# Shaping an antibody against acyl carrier protein

A phenylalanine projects from a helix of the acyl carrier protein of Neisseriales, with hydrophobic neighbours beside it and acidic side chains around them. This patch is the target for an antibody Fv. All structures and binding outcomes described here come from computation rather than measurement.

Target sequence: MSTTLTTIQDLIVEKYGVDRAELLPNRPLSEFGLDSLSQVELLFTVEETFDITISDDRAQVGNLAELTALVDELLEAVALA

Starting design: VH: QVQLVETGGGLVQPGGSLRLSCEASEITDVPQVSTWVRQAPGKGLEWVSLITLDGSTRLSDSLKGRFTVSRDNSKNTMNLEMNSLRAGDTAVYYCARHTTVDGIPSSVWGQGTTVTVSS VL: AIQLTQSPSSLSASVGDRVTITCQATHDAGNDLNWYQQKPGKAPKLLIYDASNLQTGVPSRFSGSGFGTTFTFTISSLQPEDIATYFCHQLVGFTEIFGPGTKVEIK

Folding the sequences together gives this model.
Amino acid sequence: MSTTLTTIQDLIVEKYGVDRAELLPNRPLSEFGLDSLSQVELLFTVEETFDITISDDRAQVGNLAELTALVDELLEAVALA
Amino acid sequence: QVQLVETGGGLVQPGGSLRLSCEASEITDVPQVSTWVRQAPGKGLEWVSLITLDGSTRLSDSLKGRFTVSRDNSKNTMNLEMNSLRAGDTAVYYCARHTTVDGIPSSVWGQGTTVTVSS
Amino acid sequence: AIQLTQSPSSLSASVGDRVTITCQATHDAGNDLNWYQQKPGKAPKLLIYDASNLQTGVPSRFSGSGFGTTFTFTISSLQPEDIATYFCHQLVGFTEIFGPGTKVEIK
Repeated sequence: MSTTLTTIQDLIVEKYGVDRAELLPNRPLSEFGLDSLSQVELLFTVEETFDITISDDRAQVGNLAELTALVDELLEAVALA
Repeated sequence: QVQLVETGGGLVQPGGSLRLSCEASEITDVPQVSTWVRQAPGKGLEWVSLITLDGSTRLSDSLKGRFTVSRDNSKNTMNLEMNSLRAGDTAVYYCARHTTVDGIPSSVWGQGTTVTVSS
Repeated sequence: AIQLTQSPSSLSASVGDRVTITCQATHDAGNDLNWYQQKPGKAPKLLIYDASNLQTGVPSRFSGSGFGTTFTFTISSLQPEDIATYFCHQLVGFTEIFGPGTKVEIK
């Protein structure tokens, strides 16, 4: 179980009130009721929470598994710098 | 019904600076994203910057370091600080506000303010 | 990089004609694609949101369809006041993305 995934799921539950059991990693974000504005807010919250910068070209994630993988990659890159 | 008005455009020499302001007719605290978008003469629309209600910001990569965006909620304004201006920055600058209420989007645009960078 | 493209870049048609404009996304946008009208010298105006939904106050001759990477905008019976440039649009990630626009004229 990814710590990154668990943290992102906690953020979504706290911020949007989604049932944690419904936050399946491969389910599209739009199926949780996250519209375009909510997804912008989520991306900023993720940047702040993990102290990372997501480039604009990489910010188009469709599900939690993709977002988790992106965050883990960026955290690894920060650690190697 | 929210209305947006841009101000601060004008003629400026290369290397100069301008500050644009976008004033909204109503104070709102609903979830929103406010943007600056520009249109060079005879060209399409180009995104410039984004700011959220709580003040998180993004600028187009080509404009980082020269432009900054900020929000003053006490005046219900969004501002674009433009420095080191170039001829390629000549455009009409629009502000826009995007909101969503119960899944229904609303997008409001100002009339635009013209920036001309010329010697 | 994510891009929106449009075809045609311009068209000329008679009053009453059916006009169709296509937008292509380089990524799967689902239904998250909007259409704007911009008349000369004016700000853009939202006509269609989420591929197919008419914005309040927009005449029913305007319509949109599509899902994924290909989207279509239609004016069922072109009117003189429809002379404008039409843009597809998406708010995605941290940015707004616009198509290059399609200029519509009356011949």

Antibody residues are marked HC (heavy chain) or LC (light chain) and numbered sequentially along each chain; unmarked residues belong to the target. At the start, that phenylalanine, Phe44, lies against HC Leu50, HC Thr52, HC Ser56 and LC Phe94, while HC Arg58 forms salt bridges with Glu47 and Asp56. Each step is made on the working design, the best so far, and compared with it.

## The Phe44 helix and its flanks

What does HC Leu50Ile + HC Ser56Leu + HC Leu59Tyr do?

Predicted affinity holds about level, and the starting design stays. HC Ile50 meets Phe44 as the leucine did, and HC Leu56 extends from Phe44 to Glu48, but HC Tyr59 finds no lasting partner and LC Thr95 leaves Asp56. Small gains and losses may cancel.

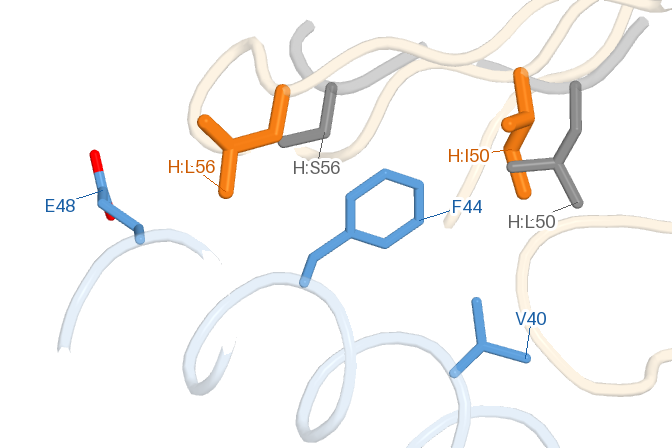
HC Leu50Ile + HC Ser56Leu beside Val40, Phe44 and Glu48, with old side chains gray, new ones orange and target residues blue. Dashes in these pictures mark polar contacts in a single prediction; only those that persist from model to model count as bonds in the text.

How does HC Pro31Lys + LC Val92Ala fare?

Computed binding goes up, and this becomes the working design. Where the proline only grazed Leu37 and Glu41, HC Lys31 in CDR-H1 lies along Leu37, forms a salt bridge with Asp35 and hydrogen-bonds to Ser38. LC Ala92 keeps the valine's contact with Gln60. Lysine's hydrocarbon stem and charged tip suit this mixed surface, a plausible source of the gain, though the substitutions are not tested separately.

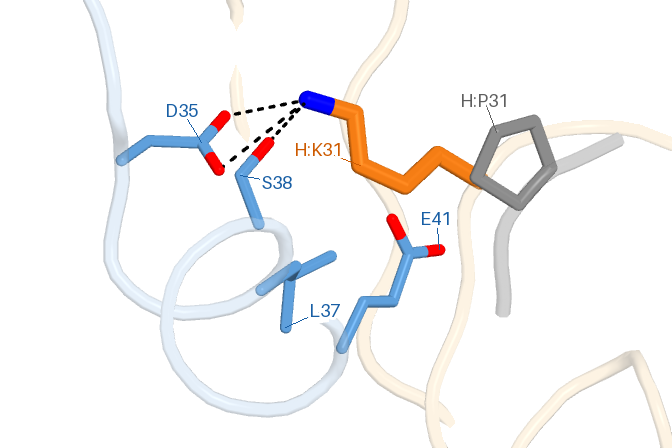
HC Pro31Lys with Asp35, Leu37, Ser38 and Glu41.

What follows from HC Thr57Val + LC Gly93Phe + LC Ile97Asn?

The result is expected to be a weaker binder and is set aside. LC Phe93 reaches Leu29, Leu43, Ala59 and Val61, where glycine made only glancing contacts, but its neighbour LC Phe94 loses Ala59. LC Asn97 drifts from Gln60, and HC position 57 remains peripheral. The added ring may compete with its neighbour for room.

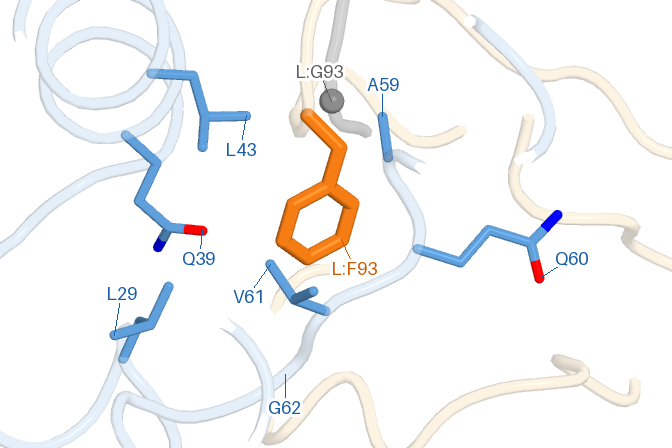
LC Gly93Phe among target residues including Leu29, Leu43, Ala59 and Val61.

And HC Lys31Phe + LC Gly93Leu?

Predicted affinity falls sharply, so neither is kept. HC Phe31 rests on Leu37, Val40 and Glu41 but cannot reproduce lysine's bonds to Asp35 and Ser38. LC Leu93 adds bulk against Leu43, Ala59 and Gln60. Lost polar bonds, crowding in CDR-L3, or both could be responsible.

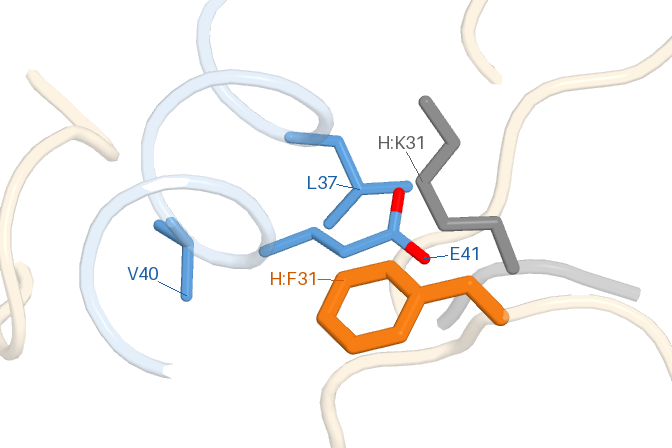
HC Lys31Phe near Leu37, Val40 and Glu41, with the old binder laid onto the new pose.

## CDR-H2 and the acidic rim

What happens with HC Thr52Ile + HC Ser56Arg?

Predicted affinity rises, and both substitutions join the working design. Both positions keep their contact with Phe44, and HC Ile52 adds Glu41. HC Arg56 reaches beyond the serine to make a salt bridge with Glu48 and a hydrogen bond to Thr45. Together these gains seem to outweigh placing arginine near the positive Lys15.

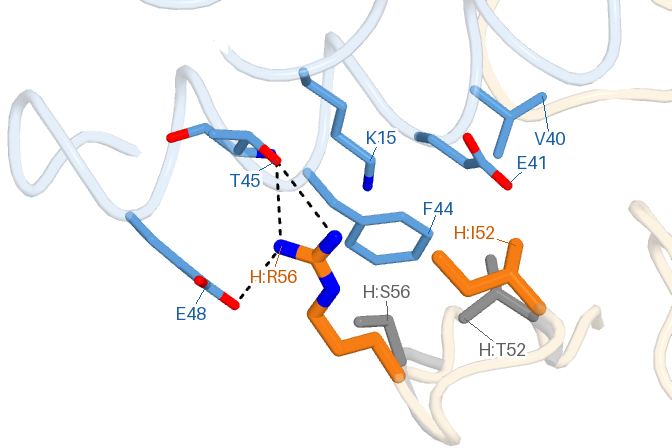
HC Thr52Ile + HC Ser56Arg with Lys15, Glu41, Phe44, Thr45 and Glu48.

Where does HC Arg58Tyr + HC Thr99Ser lead?

Computed binding goes down, and the pair is dropped. HC Tyr58 still touches Phe44 and bonds to the Ile54 backbone, adding a bond to the Asp56 backbone. Being neutral, however, it forfeits the salt bridges with Glu47 and Asp56, which is the likely cost. HC position 99 merely brushes Leu37 either way.

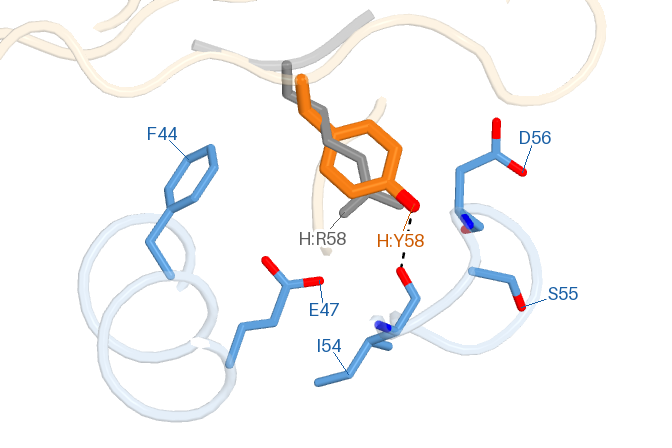
HC Arg58Tyr with Phe44, Glu47, Ile54, Ser55 and Asp56.

What comes of HC Ser34Asp + HC Thr57Ser + LC Ala29Ile?

There is little change in predicted affinity, and the working design stands. HC position 34 and LC position 29 have no stable target contact before or after, and HC position 57 only skims Phe44. Some contacts shift elsewhere, including loss of the bond from HC Arg56 to Thr45, without an evident net effect.

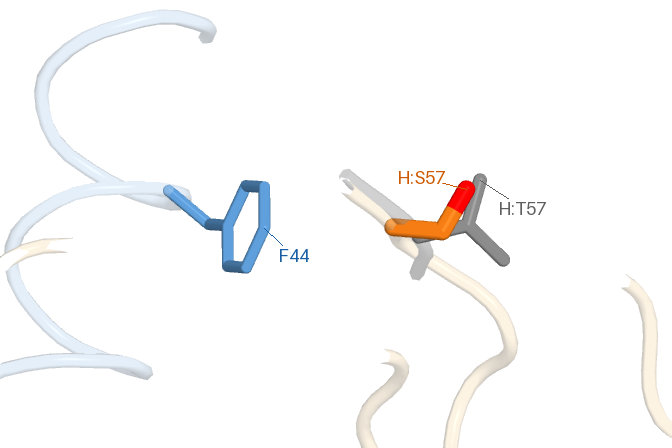
HC Thr57Ser beside Phe44.

## The light chain's footprint

How does the design respond to LC His27Ser + LC Ala92Trp?

Computed binding stays about the same, and neither is adopted. LC Trp92 covers Val61 as well as Gln60 and adds hydrogen bonds involving the backbone. Meanwhile LC Ser27 loses a faint touch on Gln60, LC Ile2 loses its backbone bond there, and LC Leu91 leaves Val40. The large ring appears to trade old contacts for new.

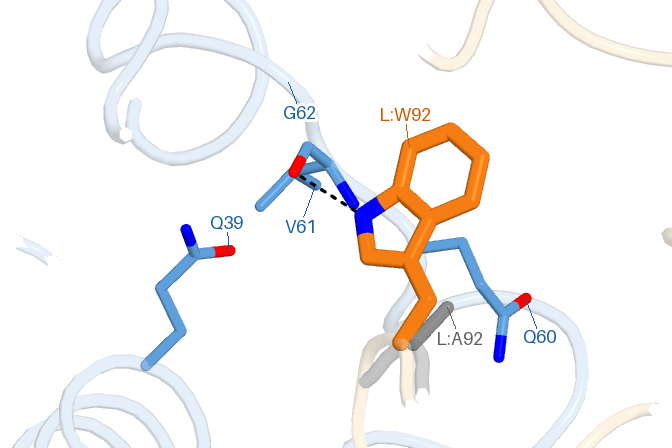
LC Ala92Trp with Gln39, Gln60, Val61 and Gly62.

What about HC Leu59Tyr + LC Phe94Tyr?

Predicted affinity falls, and the step is discarded. LC Tyr94 keeps the phenylalanine's packing and adds hydrogen bonds to Glu47 and the backbone of Leu43 and Phe44, while HC position 59 stays marginal. Elsewhere, HC Arg56 loses its bond to Thr45 and HC Arg58 its bond to Ile54. Burying a hydroxyl means stripping water from it, and the new bonds may not repay that cost and the disturbance to CDR-H2.

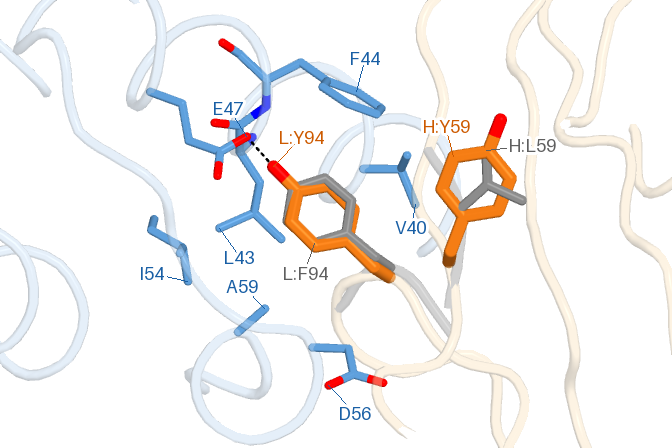
HC Leu59Tyr + LC Phe94Tyr with target residues including Leu43, Phe44, Glu47 and Asp56.

What is the effect of HC Pro105Ser + LC Gly30Leu + LC Ile97Tyr?

This version is expected to be a stronger binder, and all three are carried forward. LC Tyr97 lies against Gln60 and hydrogen-bonds to it, where isoleucine hardly reached, although LC Ile2 and LC Thr95 give up their bonds to that residue. LC Leu30 makes a new hydrophobic contact with Pro28. HC position 105 stays off the target, so the light chain substitutions are the likelier contributors.

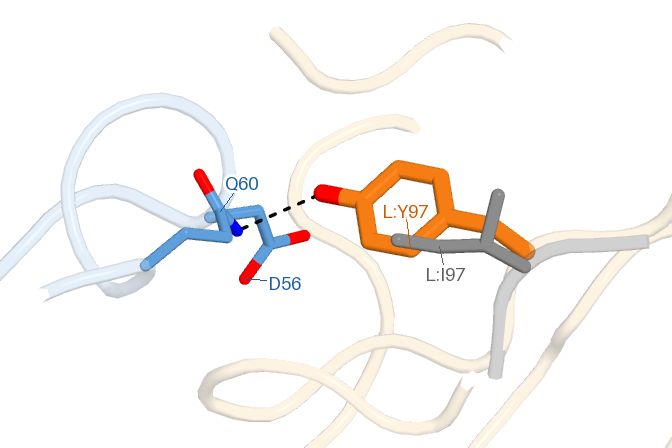
LC Ile97Tyr with Asp56 and Gln60.

## Where CDR-H2 meets CDR-L3

How does HC Leu50Ala + HC Arg58Lys + LC Gly93Ile turn out?

Computed binding goes down steeply, leaving the working design in place. HC Ala50 is too short to reach Val40 and Phe44. HC Lys58 retains the Glu47 salt bridge but loses Asp56 and the Ile54 backbone, suggesting that arginine's broad, branched tip matters along with its charge. LC Ile93 also presses into Val40, Leu43 and Ala59, so the cause cannot be narrowed to one position.

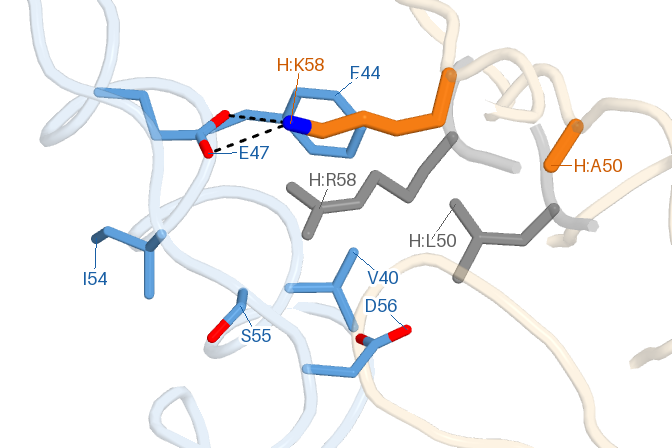
HC Leu50Ala + HC Arg58Lys with Val40, Phe44, Glu47, Ile54 and Asp56.

What does HC Leu50Tyr + HC Arg58Asn + LC Gly93Met bring?

A much weaker binder is expected, and it is not kept. HC Tyr50 holds Phe44 but loses Val40, and the short, neutral HC Asn58 makes none of arginine's polar links. LC Met93 settles on Leu43 and Ala59. The salt bridge from HC Lys31 to Asp35 also disappears, hinting that the disturbance spreads across the interface.

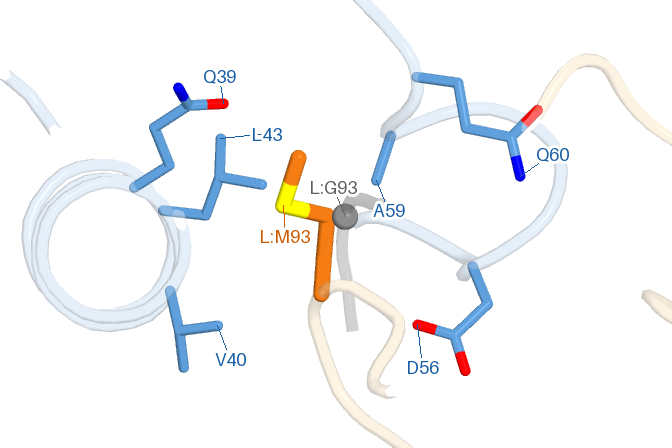
LC Gly93Met among target residues including Val40, Leu43, Ala59 and Gln60.

And HC Arg56Pro + HC Arg58Glu + LC Tyr97Leu?

Predicted affinity falls a long way, and the step is rejected. HC Pro56 keeps Phe44 but surrenders Thr45 and Glu48, and LC Leu97 loses Gln60. HC Glu58 puts a negative charge beside Glu47 and Asp56. Turning attraction into repulsion probably compounds the other losses.

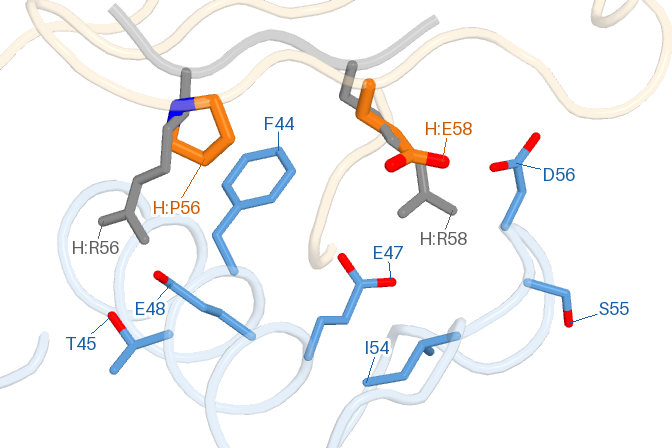
HC Arg56Pro + HC Arg58Glu with Phe44, Thr45, Glu47, Glu48 and Asp56.

What results from HC Leu50Trp + LC Thr95Arg?

There is a large drop in computed binding, so both are left behind. HC Trp50 touches Val40 but no longer Phe44, and HC Ile52 loses Val40. LC Arg95, like the threonine, only grazes Asp56 and forms no salt bridge. Tryptophan may be too bulky here, though an unpaired arginine could also be costly.

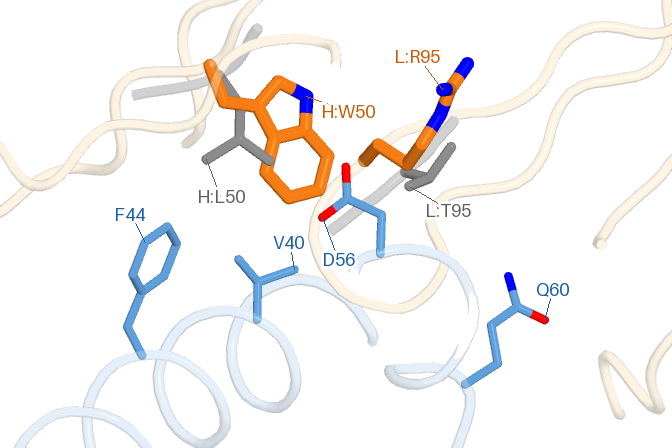
HC Leu50Trp + LC Thr95Arg with Val40, Phe44, Asp56 and Gln60.

## Across the site from Asp35 to Gln60

What happens when HC Lys31Pro + LC Tyr97Ile restores two starting residues?

Predicted affinity falls, and the working design keeps its lysine and tyrosine. HC Pro31 loses Asp35 and Ser38 and scarcely meets Leu37, while LC Ile97 gives up the hydrogen bond and close packing at Gln60. This supports the value of at least one of those sets of contacts, without separating them.

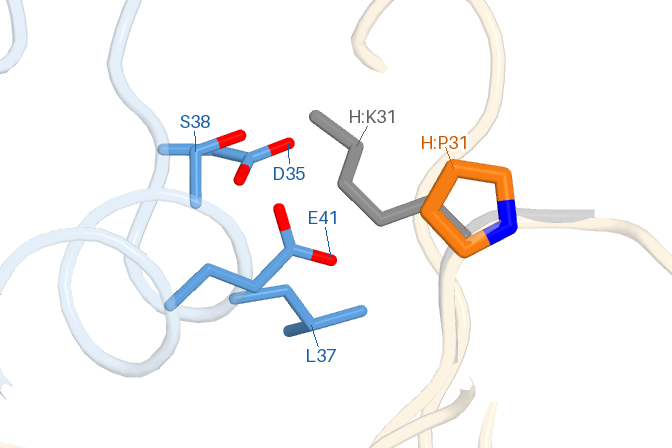
HC Lys31Pro with Asp35, Leu37, Ser38 and Glu41.

How does HC Thr100His + LC Phe94Val compare?

It is expected to be a far weaker binder and is not adopted. LC Phe94 spans Val40, Leu43, Phe44, Glu47 and Ala59, whereas valine reaches only Leu43. HC His100 sits more firmly against Asp35 and Leu37 than threonine did, but that apparently cannot make up for the missing ring.

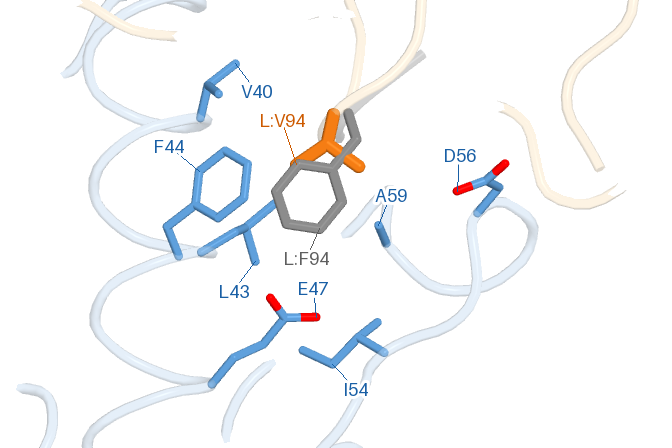
LC Phe94Val among target residues including Val40, Leu43, Phe44, Glu47 and Ala59.

## The whole interface

The best design overall carries HC Pro31Lys + HC Thr52Ile + HC Ser56Arg + HC Pro105Ser + LC Gly30Leu + LC Val92Ala + LC Ile97Tyr. Its predicted affinity is far above that of the start, and its interface is modelled with confidence.

Final design: VH: QVQLVETGGGLVQPGGSLRLSCEASEITDVKQVSTWVRQAPGKGLEWVSLIILDGRTRLSDSLKGRFTVSRDNSKNTMNLEMNSLRAGDTAVYYCARHTTVDGISSSVWGQGTTVTVSS VL: AIQLTQSPSSLSASVGDRVTITCQATHDALNDLNWYQQKPGKAPKLLIYDASNLQTGVPSRFSGSGFGTTFTFTISSLQPEDIATYFCHQLAGFTEYFGPGTKVEIK

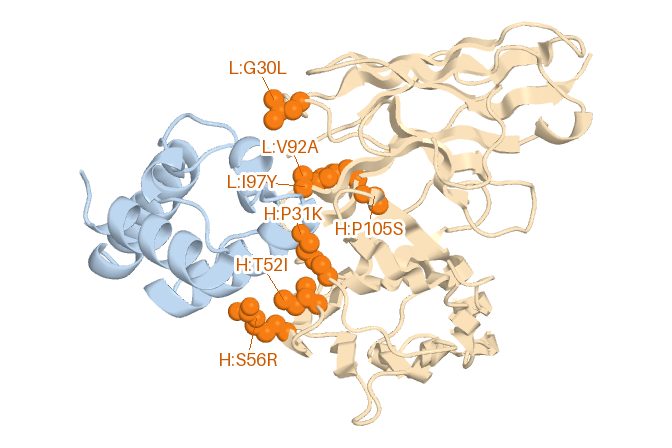
The final complex, with the target pale blue, the binder pale orange and side chains that differ from the start as orange spheres.

What does this target want from a binder?

The predictions favor a closely fitted hydrophobic centre over Val40, Leu43 and Phe44: phenylalanine at LC 94 and medium aliphatic side chains at HC 50 and HC 52. Around it, they favor long, positive side chains that reach specific acids, with HC Lys31 at Asp35, HC Arg56 at Glu48, and HC Arg58 between Glu47 and Asp56. At the edges, the favored design sets LC Tyr97 against Gln60 and LC Leu30 against Pro28, while LC 92 accepts a small or a large residue.

Because substitutions come in groups, the cautions for single positions are inferences. The predictions disfavor designs that replace HC Arg58, even with lysine, put alanine or an aromatic ring at HC 50, shrink LC Phe94 or give it a hydroxyl, or exchange LC Gly93 for something bulky. Several of these add contacts locally while others vanish nearby, so each new contact is best weighed against what it displaces.